# Reshaping a minibinder for a guanylyltransferase

Our target is 3-phospho-D-glycerate guanylyltransferase from Spongiibacteraceae.

Target sequence: MWALLPLKDFVQAKQRLAGSLTVSERRGLFHAMVEDVLTILVAHPGLTRIVVVSDDPAAQLLAEHYEVDCWSERDLNARGLNDVVTAALHRVADLTKDNLTNNTAAMVVHGDLPLLSGQELTSLIGRHAELMLEHPSAVSIATDRHGQGSNILVCDPANIPRFAYGSESRIAHYNAAMAMGLPAQVINLPGIAQDIDIREDLQRLLATPVNSSAKHTLLYLQQAGVAQRLQQLDGNAANISPQAWSVS

Starting binder: MIINYDLALPSPEGREAFERYLAEVRETNRRHAAGEIDADQQKAEKRAALDRLFDRLAELNRRLQ

The two are predicted to dock like this:
């Protein structure tokens, strides 16, 4: 299976955190999250090819460091996430069409999934493979914790749905697959479901017990002083009754 | 209950299990494309390969626990 990692400009990353993090902190956070994602992708033997898709020089350097391919959005002649993913998947189809023995599938993986694990990738690959036993093409969507987004989407590069990333993308992608007569499934995988987009996501991440995931992200949050600053903001949110205070 | 396959995948045995599965599927697809097996045989072989992979990963995870 191929993995495509579309990465937008690191300077513009995570703008919904602008009230809590500086531009430099958002850039550093996104860089750390992408490292956590790449660490998992390169270690997974079910992923035969990994491609970062970005015009950002920092993404290109990360791709070089992790020894994965990097495709330029400019070279794909594509603009915006939907067009970039579409063009990248068409290129995967072109590169694999002469190998009739490969059952090529591709997953679109976003860079803000620091709790991604090899176990969850194995589960997703297995669930998609089961759906593919009955059908020549299928779509599998690992959604977010609210069931609204498409944090990872698995499809056949030769038979792709119309992409509609943004709000409500899970249902939009599910409906697009159904409109093509493709079988589709939605899966909830706890680590994949926890994308980092708002302050509450960071607070939830910091409350997560130490594990093999999110190591670069947690280290960055500690070293940059962001973890401590977010903890101070939570302390201000404490609404303890005067009675509880008097008994302590 | 979630079985932690992450312990099995980094091991040489876990890598071998997944690589064997991918090689089996590639060969099954080749045989179907060459007209050596029909679609029902292709499906049966792919199911068996997938089951062998997950059975092996579960066994390796139990040994590593």
């Amino acid at each position: 299976m191929w993995a495509l990692l579309p990465l937008k400009d690191f300077v513009q990353a995570k703008q919904r955190l602008a009230g809590s993090l500086t531009v430099s902190e958002r850039r550093g956070l996104f860089h750390a999250m992408v490292e956590d994602v790449l660490t998992i992708l390169v270690a997974h033997p079910g992923l035969t090819r990994i491609v970062v898709v970005s015009d950002d020089p920092a993404a290109q350097l990360l791709a070089e460091h992790y020894e994965v391919d990097c495709w330029s959005e400019r070279d794909l002649n594509a603009r915006g996430l939907n067009d970039v993913v579409t063009a990248a998947l068409h290129r995967v189809a072109d590169l694999t069409k002469d190998n009739l023995t490969n059952n090529t599938a591709a997953m679109v993986v976003h860079g803000d999934l620091p709790l991604l694990s090899g176990q969850e990738l194995t589960s997703l690959i297995g669930r998609h493979a089961e759906l593919m036993l009955e059908h020549p093409s299928a779509v599998s969507i690992a959604t977010d914790r609210h069931g609204q987004g498409s944090n990872i989407l698995v499809c056949d590069p030769a038979n792709i749905p119309r992409f509609a990333y943004g709000s409500e993308s899970r249902i939009a992608h599910y409906n697009a697959a159904m409109a093509m007569g493709l079988p589709a499934q939605v899966i909830n995988l706890p680590g994949i479901a926890q994308d980092i987009d708002i302050r509450e996501d960071l607070q939830r991440l910091l409350a997560t017990p130490v594990n093999s995931s999110a190591k670069h992200t947690l280290l960055y949050l500690q070293q940059a002083g962001v973890a401590q600053r977010l903890q101070q903001l939570d302390g201000n949110a404490a609404n303890i009754s005067p009675q509880a205070w008097s008994v302590s | 209950m979630i079985i932690n396959y992450d312990l099995a995948l980094p091991s040489p045995e876990g890598r071998e299990a997944f690589e064997r599965y991918l090689a089996e599927v590639r060969e099954t697809n080749r045989r179907h494309a060459a007209g050596e097996i029909d679609a029902d045989q292709q499906k049966a072989e792919k199911r068996a390969a997938l089951d062998r992979l997950f059975d092996r990963l579960a066994e390796l995870n139990r040994r590593l626990q």

Every structure and outcome you will meet here is a computed prediction, not a measurement.

## The binder's two helices

Trial 1 makes two changes, F18L+K46Y. F18, on the binder's first helix, rests against a target loop formed by H44, P45 and G46, while K46, on the second helix, just grazes target M132 and L133.

For this variant, binding to the target probably deteriorates sharply. No reliable bound structure emerges, so we have no new contacts to inspect. Leucine may cover the loop less well than a flat ring does, but we cannot separate its effect from that of K46Y.

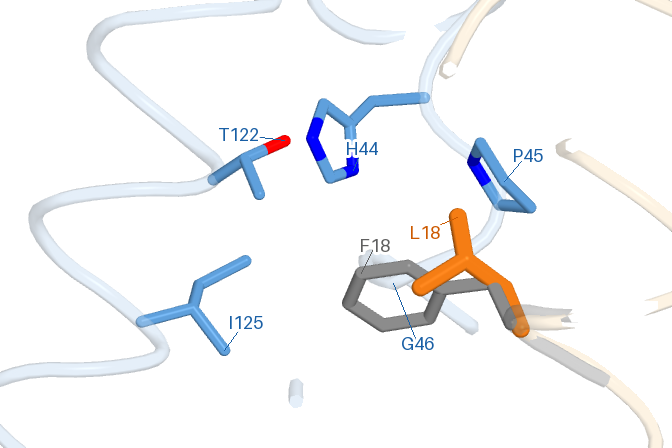
F18L is laid onto the earlier pose beside target H44, P45 and G46, with the old side chain gray, the new one orange and target residues blue. The close-ups each come from a single predicted structure, whose polar contacts are dashed; a bond that most other predictions lack is treated as absent in the text.

Trial 2 takes us to the second helix with R47L. The arginine forms a salt bridge with target E130 and leans on target L133.

Carrying R47L, the design is probably a far weaker binder than the best design so far, which is still the start. Its placement on the target is uncertain. Leucine could offer L133 a nonpolar surface, but it has no charge to pair with E130, and that is the likely cost.

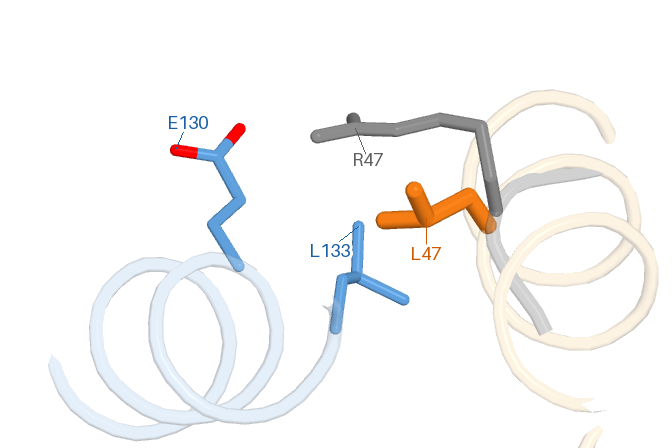
R47L is overlaid on the earlier pose, next to target E130 and L133.

Trial 3 is R15I, on the first helix, where the arginine only brushes target A43 and P45.

After R15I, the binder is predicted to hold on about as tightly as the best design so far, and the change is not kept. The isoleucine settles against target P45, and binder P10 now meets target A43. Notice that added contact need not bring a better prediction.

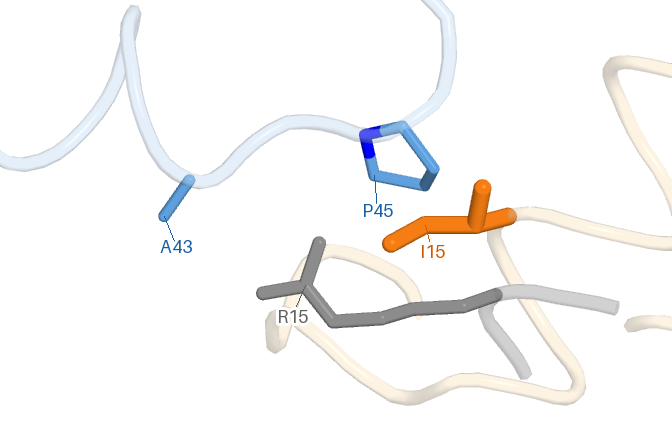
R15I is shown with target A43 and P45.

Trial 4 is F18H alone, replacing the ring that lies on target H44, P45 and G46.

Next to the best design so far, this variant is expected to bind far worse. It has no dependable pose. Histidine is also a flat ring, but a smaller and more polar one, which suggests that this spot needs a broad hydrophobic face.

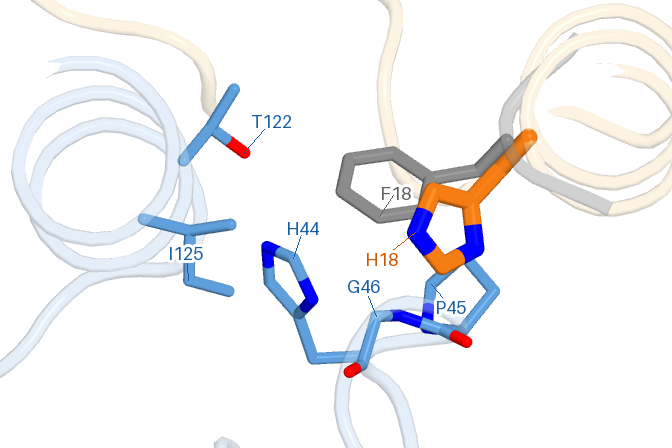
F18H is placed on the earlier pose near target H44, P45 and G46.

Trial 5, R47Q, puts glutamine in place of the arginine that pairs with target E130 and lies along L133.

After R47Q, we see a large predicted loss in affinity, and the binder's position is unresolved. Glutamine can form hydrogen bonds but is neutral. With both a nonpolar and a polar substitute faring badly, arginine's charge and reach look important.

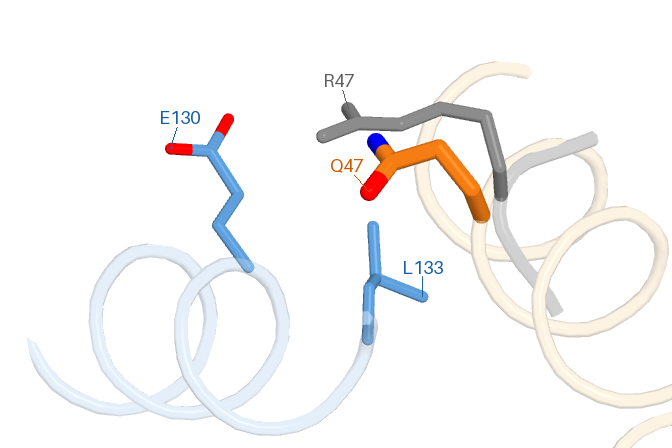
R47Q is laid onto the earlier pose with target E130 and L133.

Trial 6 combines I2S+F18W+V25K+F54L. I2, in the binder's opening loop, touches target Q119, and F18 covers the target's P45 loop. V25 skims target N103, and F54 presses on target T122 and G126.

For this combination, binding probably falls off steeply. There is no trustworthy complex to read. Several hydrophobic side chains change together, so we cannot blame any one of them.

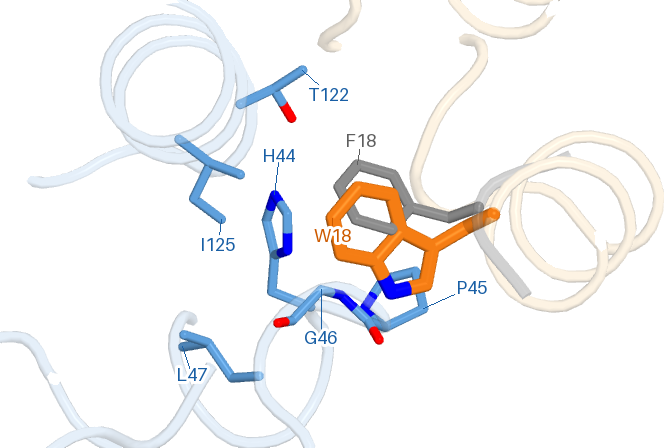
The F18W change is overlaid on the earlier pose among target H44, P45, G46, T122 and I125.

Trial 7, Y21F, removes a hydroxyl from a first-helix tyrosine that makes only glancing contact with target A129.

With Y21F, the design is probably a much weaker binder than the best design so far. It cannot be placed with confidence, and so light a contact does not explain the result.

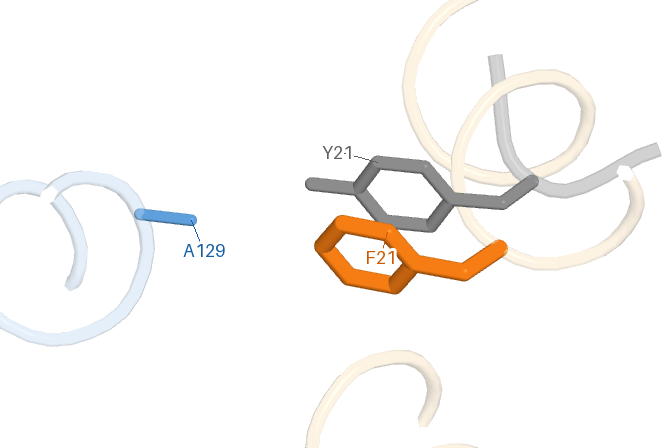
Y21F appears beside target A129.

Trial 8 runs along the first helix with L22Q+N29R+R30E+A33R. All the old contacts are faint: L22 with target T48, N29 with target L100, T101 and N103, R30 with target T101, and A33 with target L100.

After these changes, the binder is predicted to hold on more loosely than the best design so far. The pose is uncertain. Rearranging so much charge may disturb this end of the helix, though no single change is isolated.

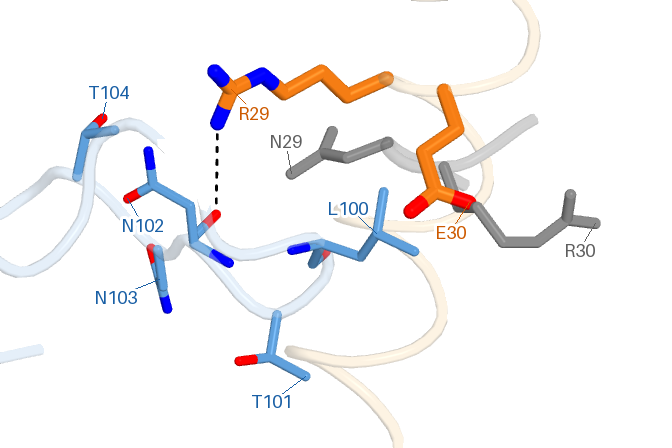
N29R and R30E are shown with the target stretch from L100 to T104.

## The opening loop and the helix faces

Trial 9, still built on the starting design, is I3G. I3 sits in the opening loop and hydrogen-bonds through its backbone to target Q119.

Compared with the best design so far, the I3G variant is predicted to bind better, and we carry it forward. Glycine keeps the same hydrogen bond, which needs no side chain. The contacts do not explain the gain, though a more flexible backbone may let the loop sit with less strain.

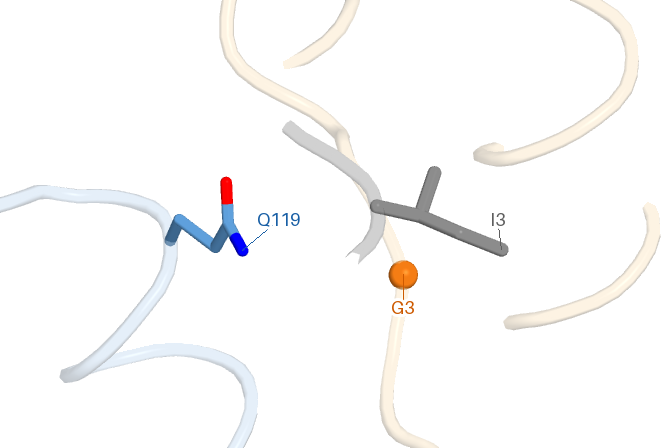
I3G is shown next to target Q119.

Trial 10 is K43T+R47N. On the second helix, K43 forms a salt bridge with target E134, while R47 pairs with target E130 and touches L133.

After K43T+R47N, the binder is expected to lose a great deal of affinity. No convincing pose is found. Both replacements are short and neutral, so neither can make a salt bridge. That fits the other changes at position 47, but leaves the separate worth of K43 unknown.

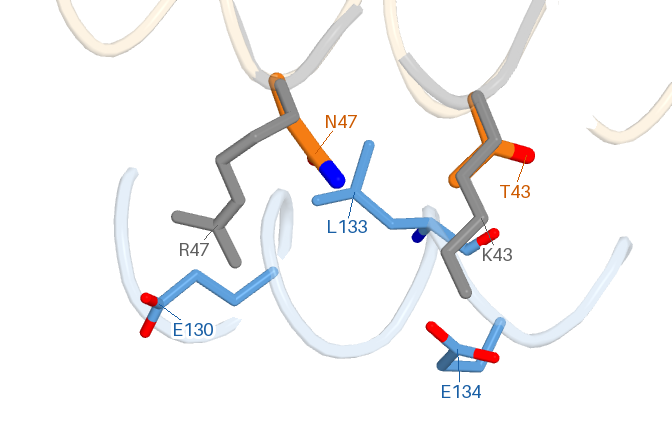
R47N and K43T are set on the earlier pose beside target E130, L133 and E134.

Trial 11 is F18W by itself, enlarging the ring that sits on target H44, P45 and G46.

For the F18W variant, binding probably improves, and the change joins I3G. Tryptophan keeps the loop contacts and also reaches T122 and I125 on a target helix, so it plausibly buries more surface. Remember that this change was also part of trial 6: a group's result does not tell us about each member.

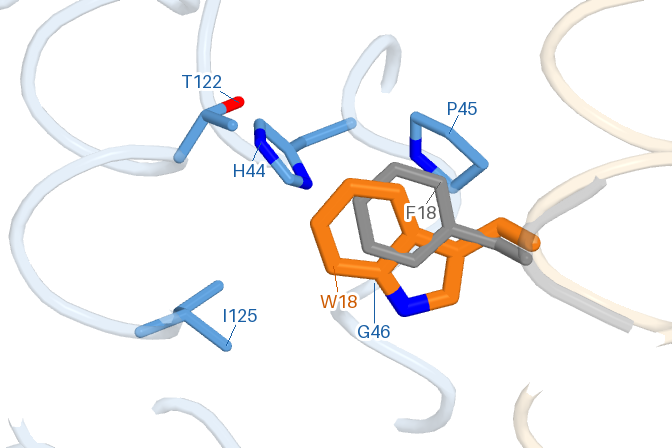
F18W is shown with target H44, P45, G46, T122 and I125.

Trial 12 brings D6Q+G14L+K46R+R47K. D6 lightly touches target Q119, G14 skims target P45, and K46 grazes target N103 and L133. R47 has its salt bridge to target E130 and rests on L133.

Carrying this set, the binder is probably far weaker than the best design so far. It adopts a different pose, with L14 against target G118, Q119 and T122. Q6 has no lasting contact, and R46 stays marginal. K47 still meets L133 but loses the salt bridge. Perhaps lysine cannot stand in for arginine, or perhaps the bulk at position 14 displaces the binder.

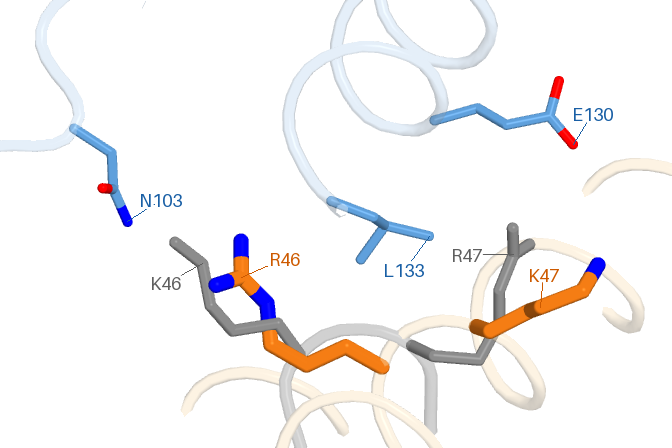
R47K and K46R appear with target N103, E130 and L133.

## The middle of the first helix

Trial 13 is L22Y+V25E. L22 only just reaches target T48, and V25 has no consistent contact in this design.

After L22Y+V25E, the binder is predicted to grip the target more tightly than the best design so far, so both changes stay. Y22 lies against target G46 and T48 and hydrogen-bonds to the backbone of target M1 and G46. E25 finds no steady partner.

The pose shifts too: binder G3 loses its bond to target Q119, binder Y5 leaves target T122, and binder L9 leaves target H44. Tyrosine, with a ring for packing and a hydroxyl for exposed backbone, is a plausible source of the gain, but it is not tested alone.

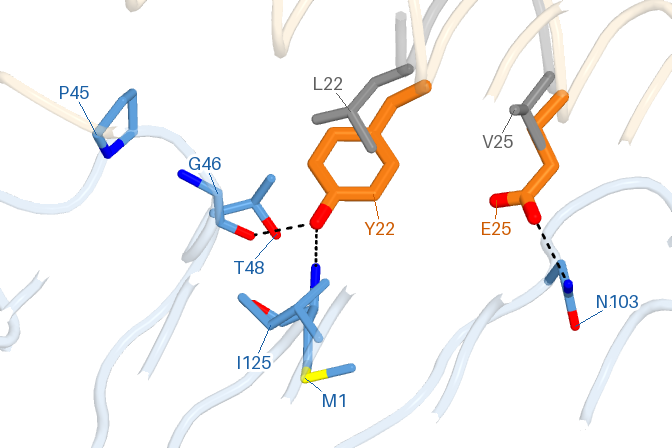
L22Y and V25E are shown with target M1, G46, T48 and N103.

Trial 14 combines I2V+W18F+Y21W+E25L. Going in, I2 brushes target S212, and W18 spans the target's P45 loop, T122 and I125. Y21 grazes target A129, and E25 has no regular contact.

Next to the best design so far, this variant is expected to bind better, and all four changes are carried forward. F18 covers just the loop, while W21 now lies on target I125 and A129. V2 has no steady contact, and L25 skims target N103. The pose shifts again, bringing binder Y5 onto target T122 and binder L9 onto target H44 and P45.

One reading is that W21 takes over the cover of I125 from position 18, but the credit belongs to the set.

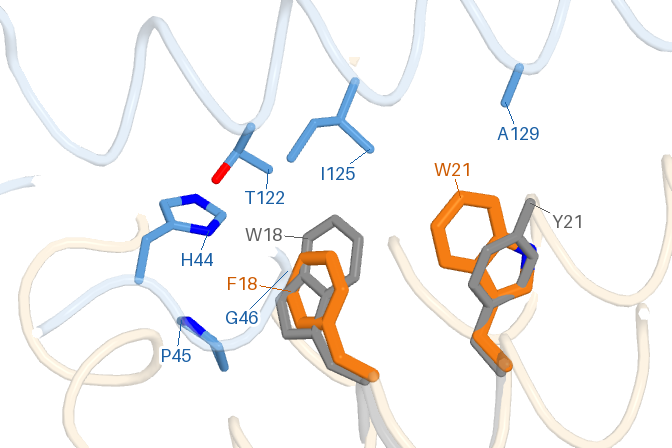
W18F and Y21W appear with target H44, P45, G46, I125 and A129.

## Around the aromatic cluster

Trial 15 is F54L alone. This second-helix phenylalanine lies over target T122 and G126.

After F54L, the binder shows a predicted loss in affinity relative to the best design so far. Leucine keeps only a faint touch on T122 and no longer reaches G126. A glycine leaves a shallow hollow on a helix surface, and the longer, flatter ring probably fills it better.

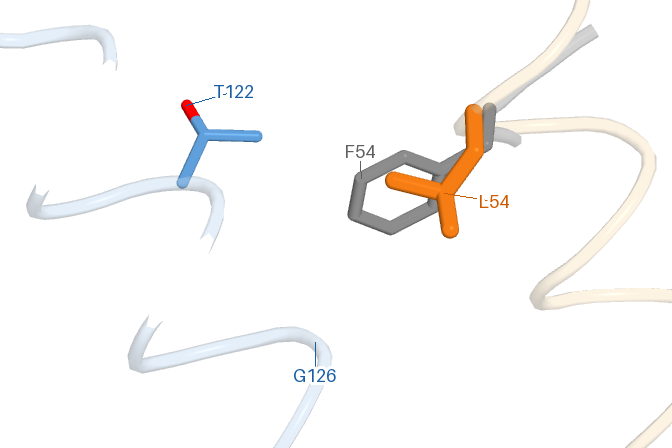
F54L is shown beside target T122 and G126.

Trial 16 is L9G+L25I. L9, in the opening loop, nestles against target H44, P45 and G118, while L25 brushes target N103.

For this pair, binding probably deteriorates. G9 merely grazes target A43, and I25 has no steady contact. Binder L7 moves onto target P45, but binder Y5 leaves target T122 and the salt bridge from R47 to target E130 is lost. L9 may help seat the whole binder, although L25I could contribute.

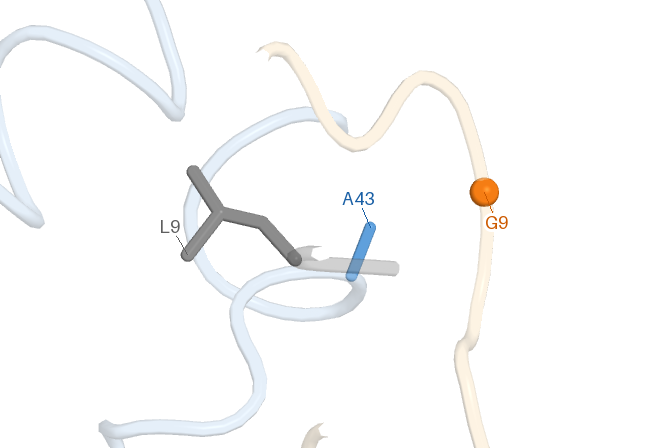
L9G is shown near target A43, with the old binder laid onto the new pose.

Trial 17 makes L9M+F18W+L25K+F54L. L9 and F18 share the target's P45 loop, with L9 also on target G118. L25 lightly meets target N103, and F54 covers target T122 and G126.

With these changes, the binder is probably much weaker than the best design so far. Its pose is different, and M9 has no stable contact. W18 lies against target M1, G46 and I125, with a hydrogen bond to the G46 backbone. K25 skims target M132, and L54 rests on target G126. The new bond apparently cannot make up for positions 9 and 18 both leaving H44 and P45.

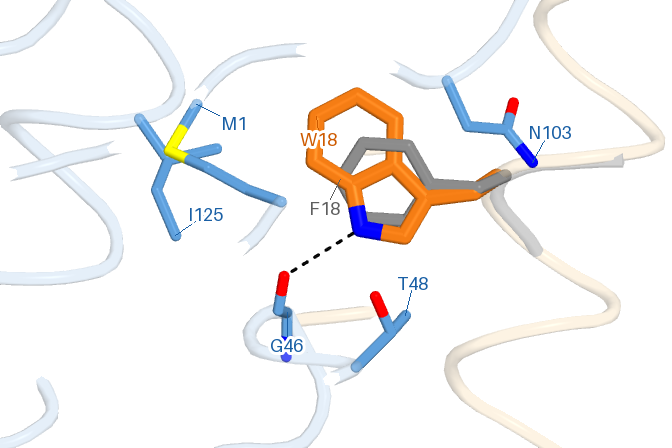
F18W appears with target M1, G46 and I125, with the old binder overlaid on the new pose.

Trial 18 is N4Q+R15K+F18W+L25F. F18 sits on the target's P45 loop, while N4, R15 and L25 make slight contact with target Q119, P45 and N103, respectively.

Set against the best design so far, this variant is predicted to bind far worse. Q4 has no steady contact, K15 still brushes target P45, and F25 grazes target L133. W18 reaches the same target residues as in trial 11, so the contacts do not explain the drop. Tryptophan at 18 may be crowded now that W21, Y22 and F25 are nearby, but that is only an inference.

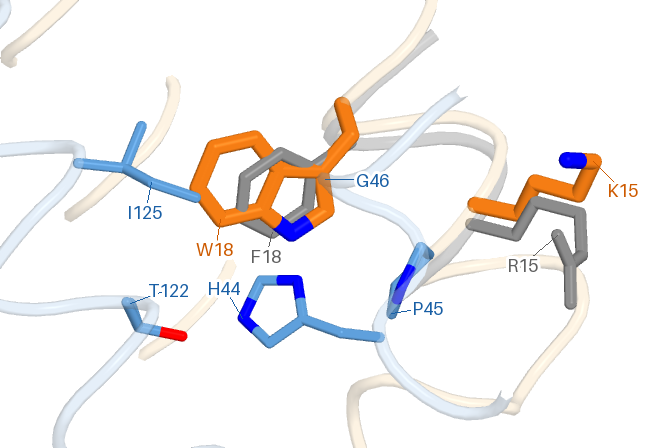
F18W and R15K are shown with target H44, P45, G46, T122 and I125.

## The interface as a whole

The best design overall comes from trial 14 and is predicted to bind far better than the start, in a confidently modelled pose. Its net changes are I2V+I3G+Y21W+L22Y+V25L, with position 18 back at phenylalanine.

Final binder: MVGNYDLALPSPEGREAFERWYAELRETNRRHAAGEIDADQQKAEKRAALDRLFDRLAELNRRLQ

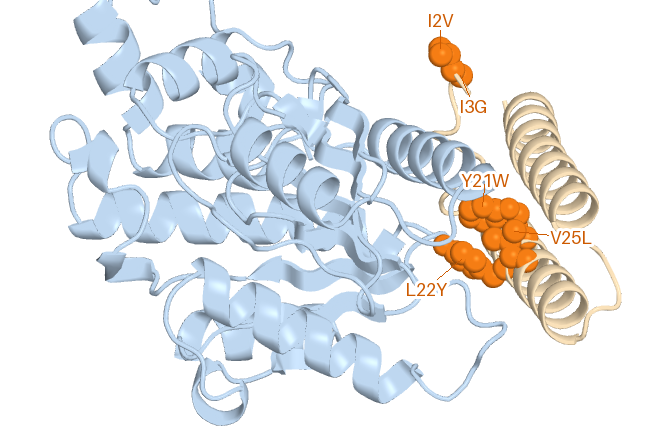
The final complex has the target in pale blue, the binder in pale orange and the side chains that differ from the start as orange spheres.

So what does this target want from a binder? The predictions favor a hydrophobic, largely aromatic center. Binder F18 and L9 cover the target loop around P45, W21 covers target I125 and A129, L50 meets target A129 and E130, and F54 lies over target T122 and G126.

Around that center, they favor specific polar partners: tyrosine at 22 for the backbone of target M1 and G46, and arginine at 47 for target E130. Binder K43 pairs with target E134 and binder K46 bonds to the backbone of target M132, though neither lysine is tested alone. In the opening loop, glycine is preferred to isoleucine at position 3.

The predictions argue against neutral residues at 47, histidine at 18, phenylalanine at 21 and leucine at 54, and less directly against giving up L9. Tryptophan at 18 is favored with tyrosine at 21, but both variants pairing it with W21 fare badly, albeit amid other changes, so weigh those two positions together.